User: A tyrosine sits amid charged and hydrophobic side chains at a largely helical site on RutC family protein BU371, from Gammaproteobacteria. How does this nanobody meet it?

Target: MNHIIETKDAPKPIGPYSQALKIDNFIILSGQIPIDVISNQIPENIAEQTYLVLKNIKLILVHAKFQVHNIIKTTVFTTDLKKINIINEIYKKFFIDNKSNFPARSCVEVQKLPKNVKIEIEAMAFKK

Starting binder: EVQLVESGGGLVQAGGSLRLSCVASGIDIKGNFTAWYRQPPGNERDWVATILDDLKVYADSVKGRFTVSRDNAKNTLYLQMNSLEPEDTATYYCWDLDNRIWGQGTLVTVSS

Expert: All structures and binding effects here are computed, with no experimental measurement behind them. Numbering runs sequentially along each chain. The tyrosine, target Y51, touches binder F33, L52, L97 and D98. Binder CDR2 lies against target I86, E89, I90 and K93, while CDR3 reaches target D36, I38 and E48.

User: With that as the baseline, what do F33W, L52H and R100K do?

Expert: They are predicted to destabilize the complex greatly. The original residues cover target Y51 and pair with target D36. The candidate has no reliable pose, so blame cannot be assigned.

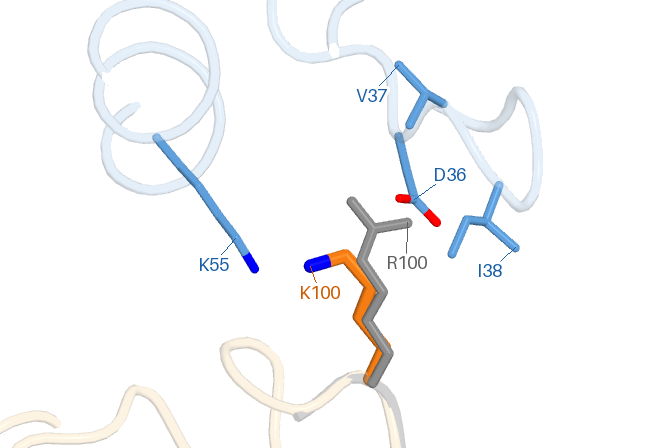
R100K overlaid on the earlier pose, with the old side chain gray, the new orange, and target D36, I38 and K55 blue. In every panel, a dashed line is a polar contact in that particular model; only those that persist from model to model count as bonds in the text.

User: And F33W and L52H with L97F?

Expert: This candidate comes out far behind in the prediction. Three neighbors of target Y51 change at once, possibly crowding it, but their new placement is uncertain.

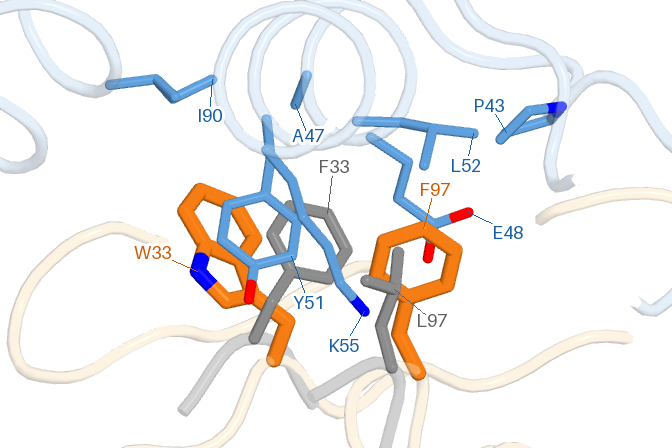
L97F and F33W near target A47, E48 and Y51.

User: What about F33W, D54E and V57L?

Expert: These are predicted to stabilize the complex, and they enter the baseline. In CDR1, W33 keeps the packing on target A47, E48 and Y51, reaches I90 and hydrogen-bonds to E48, which phenylalanine's ring cannot do. The longer E54 gains a salt bridge to target K93, and position 57 shifts from target I86 to I90. Binder D98 also pairs with target K55. No single mutation can take the credit.

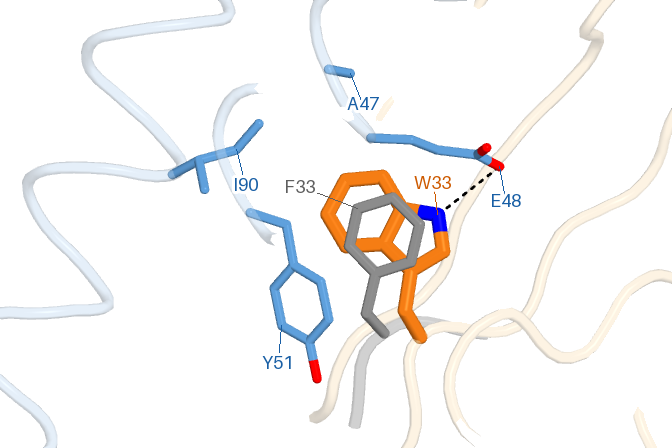
F33W beside target A47, E48, Y51 and I90.

User: How does D53S fare?

Expert: It is predicted to be very damaging. Serine offers only a hydrogen bond where aspartate packs and forms a salt bridge with target K93. Binder E54 loses its own bridge, and W33 its bond to target E48. Negative charge seems valuable here, despite the nearby target D97.

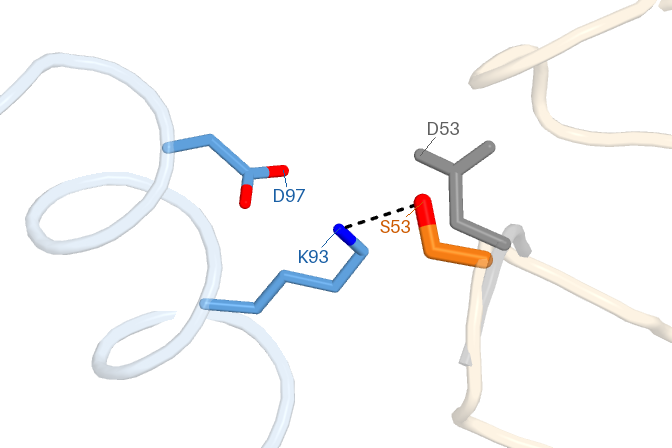
D53S beside target K93 and D97.

User: L55P with D98L?

Expert: The pair falls far behind in the prediction, without a dependable pose. Baseline L55 rests on target E89, I90 and K93, while D98 bonds to target Y51 and K55. Leucine cannot supply those polar bonds, and proline may distort CDR2.

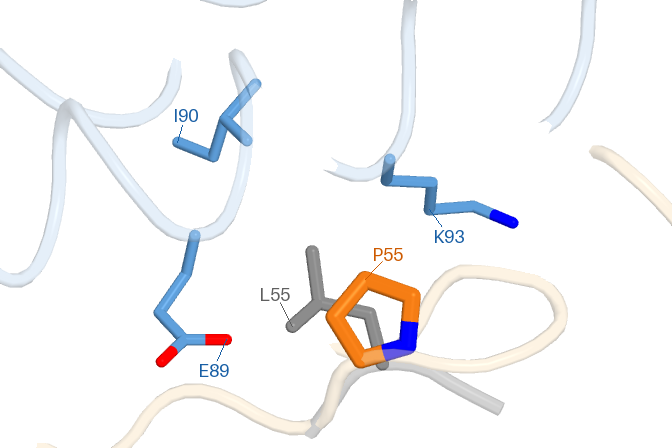
L55P overlaid on the earlier pose, with target E89, I90 and K93.

User: What happens with L52D, E54D and L97F?

Expert: Severe destabilization is predicted. The mutations put charge where leucine touches target Y51, shorten a partner of target K93, and add bulk near target E48. Any could matter, since the new contacts are unresolved.

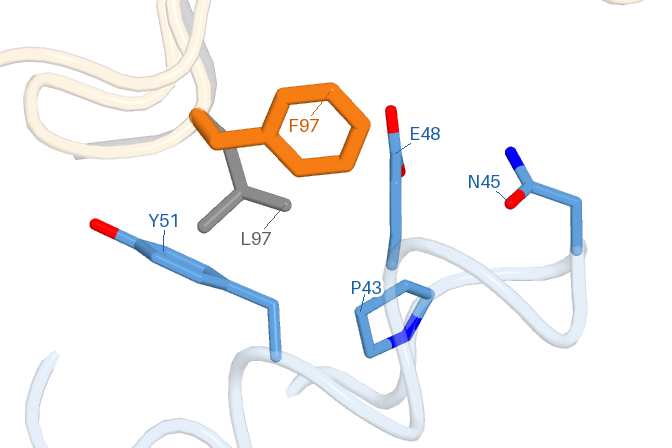
L97F overlaid on the earlier pose, near target E48 and Y51.

User: And L55M, L57G and R100L?

Expert: Together they are predicted to be highly damaging. M55 only grazes target E89 and I90, G57 gives up target I90, and L100 touches target D36 without arginine's salt bridge or its contact with I38. Both lost packing and lost charge pairing probably contribute.

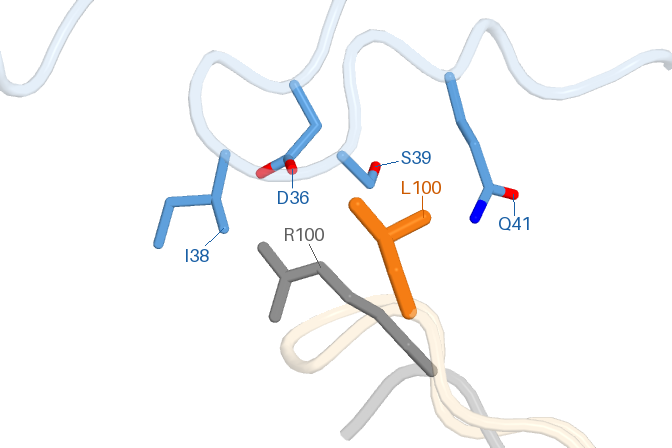
R100L beside target D36 and I38.

User: What about G31R with L52W?

Expert: This candidate comes out ahead in the prediction and becomes the baseline. W52 retains leucine's contacts with target Y51 and K93 and extends to I90. R31 brings positive charge near target K93, where glycine has no steady contact. The broad ring is the likelier help, though neither mutation is tested alone.

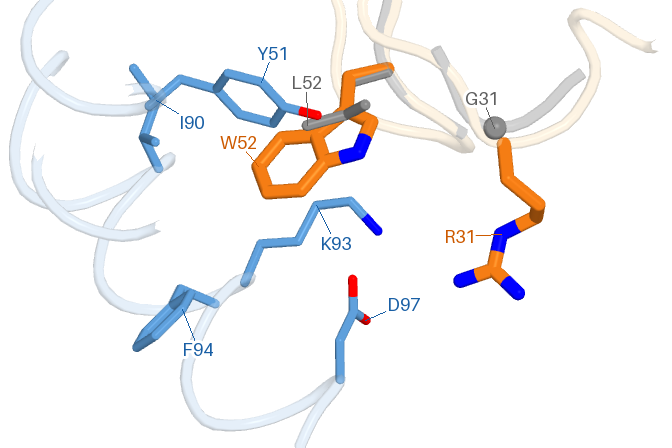
L52W and G31R near target Y51, I90 and K93.

User: R100P on its own?

Expert: It is predicted to destabilize the complex sharply. Proline merely brushes target D36, losing the salt bridge and the packing on I38, and binder W95 loses its hydrogen bond to target E48. This target loop appears to suit a long, positive side chain.

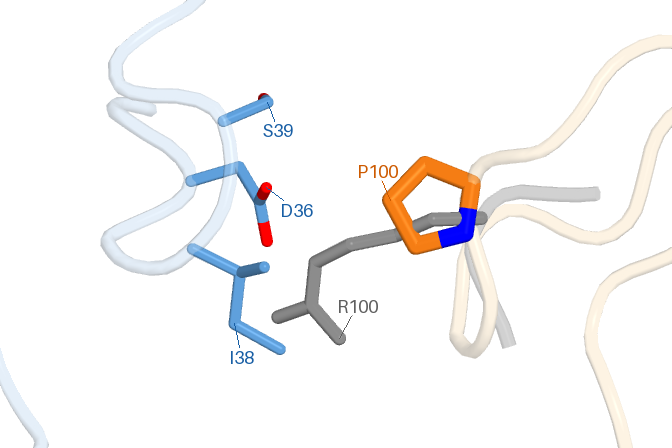
R100P beside target D36, I38 and S39.

User: L97R on its own?

Expert: It is predicted to be advantageous and joins the baseline. Arginine keeps leucine's packing on target E48 and Y51 and adds salt bridges to target D36 and E48. These apparently outweigh the loss of binder W33's hydrogen bond and Y37's packing, both with target E48.

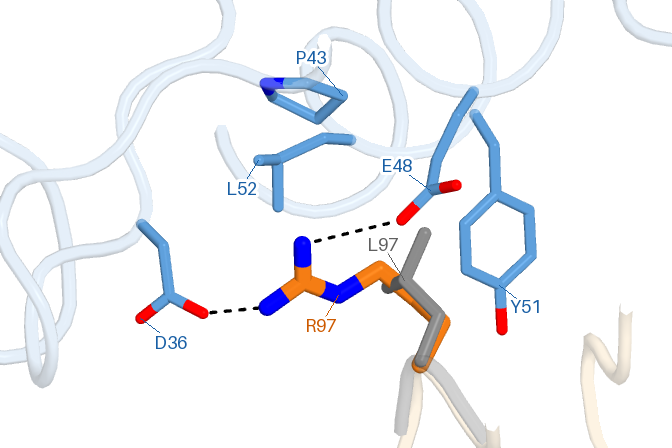
L97R among target D36, E48 and Y51.

User: How do W52D and R97N compare?

Expert: They land far behind in the prediction. No trustworthy pose emerges, but removing both the ring on target Y51 and I90 and the charge bridging target D36 and E48 is a plausible cause.

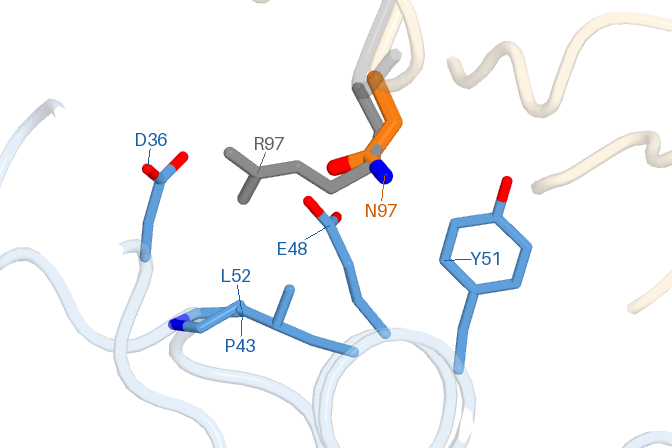
R97N overlaid on the earlier pose, with target D36, E48 and Y51.

User: And L55H with R100K?

Expert: The pair is predicted to be very damaging. H55 keeps target E89 but leaves I90 and K93. K100 still pairs with target D36 and touches I38, so position 55 looks more suspect. However, a salt bridge from binder D60 to target K83 also disappears.

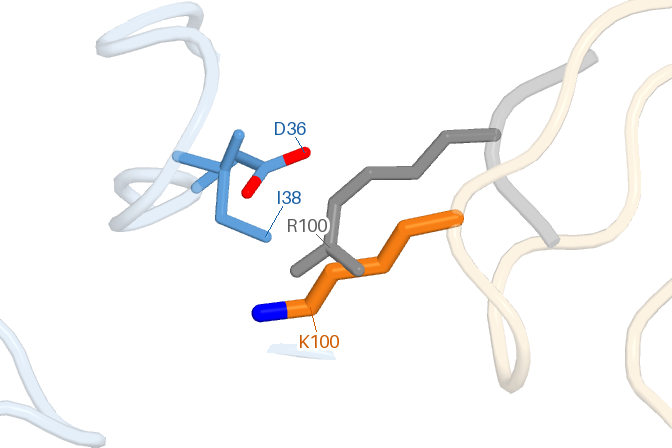
R100K beside target D36 and I38.

User: What do D53Y, L57Q and W95D do?

Expert: They are predicted to destabilize the complex heavily. Y53 trades the salt bridge with target K93 for a hydrogen bond to target D97, and Q57 moves from target I90 to A47. D95 replaces a hydrogen bond to target E48 with a like charge, which probably repels it.

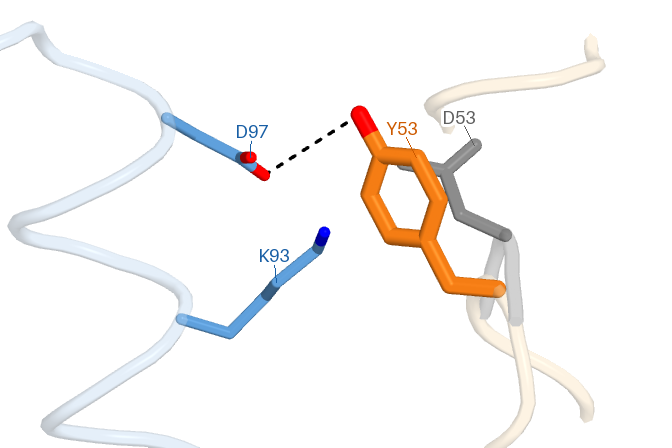
D53Y beside target K93 and D97.

User: What about D98E?

Expert: It is predicted to be tolerated, about level with the baseline, which keeps D98. Either acid packs on and hydrogen-bonds to target Y51 and pairs with target K55, so the extra length seems to add nothing.

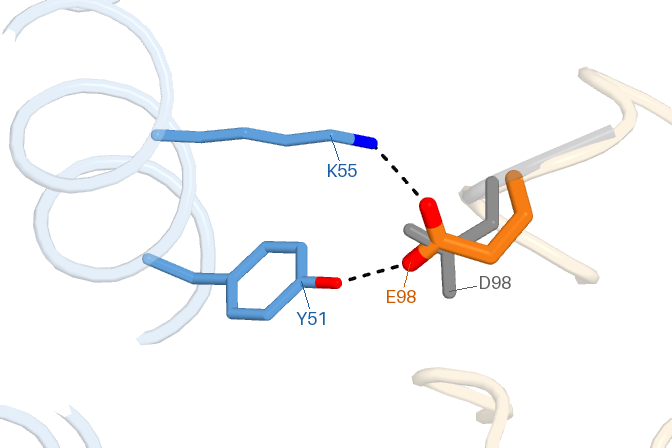
D98E beside target Y51 and K55.

User: D53I, L55R and R97Y?

Expert: This candidate trails far behind in the prediction, and its pose is uncertain. It removes charged partners of target K93, D36 and E48 and puts charge where leucine meets target I90. These effects cannot be separated.

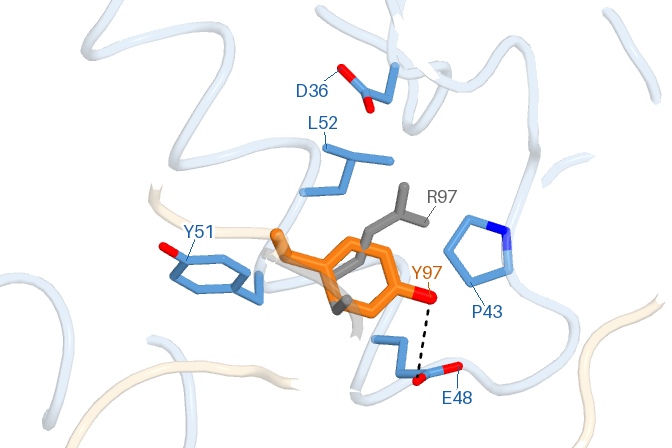
R97Y near target D36, E48 and Y51.

User: And L55Q?

Expert: It is predicted to be strongly damaging. Glutamine hydrogen-bonds to target E89 and still touches K93 but leaves I90, while binder D98 stops packing on target Y51. The polar bond seems a poor exchange for hydrophobic contact.

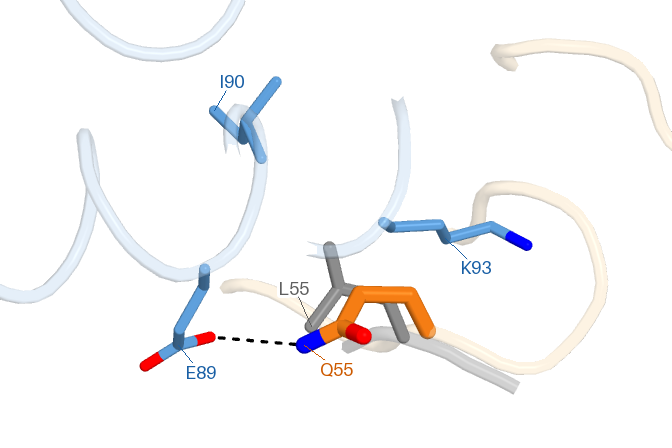
L55Q beside target E89, I90 and K93.

User: Which design is best overall?

Expert: The one carrying G31R, F33W, L52W, D54E, V57L and L97R. It comes out far ahead of the start in the prediction, with a confidently modelled interface.

Final binder: EVQLVESGGGLVQAGGSLRLSCVASGIDIKRNWTAWYRQPPGNERDWVATIWDELKLYADSVKGRFTVSRDNAKNTLYLQMNSLEPEDTATYYCWDRDNRIWGQGTLVTVSS

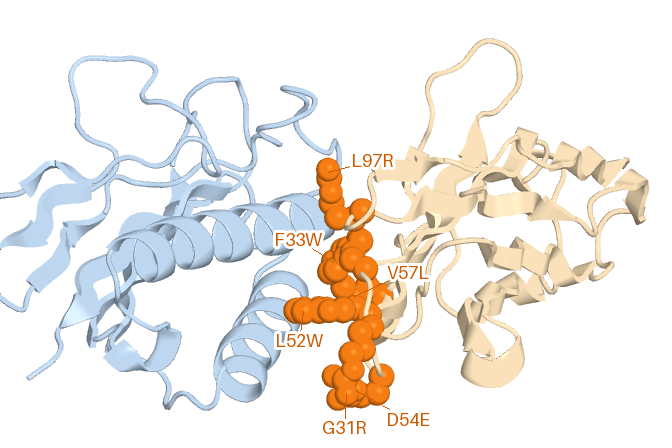
The final complex, with the target pale blue, the binder pale orange and the changed side chains as orange spheres.

User: What does this target want from a binder?

Expert: The predictions favor a hydrophobic center ringed by matched charges. Binder W33 and W52 span target Y51 and I90, with L55 and L57 also covering I90, although among these only position 55 is tested alone.

Around them, the predictions favor an acid at binder position 53 for target K93, either acid at 98 for target Y51 and K55, arginine at 97 for target D36 and E48, and arginine at 100 for target D36 and I38. Binder Y37 and W95 supply hydrogen bonds to target E48.

They disfavor trading L55's packing for polarity or removing the charge at 53 or 100. With less certainty, because the mutations come in groups, they also argue against acids at 52 or 95 and against glycine or glutamine at 57.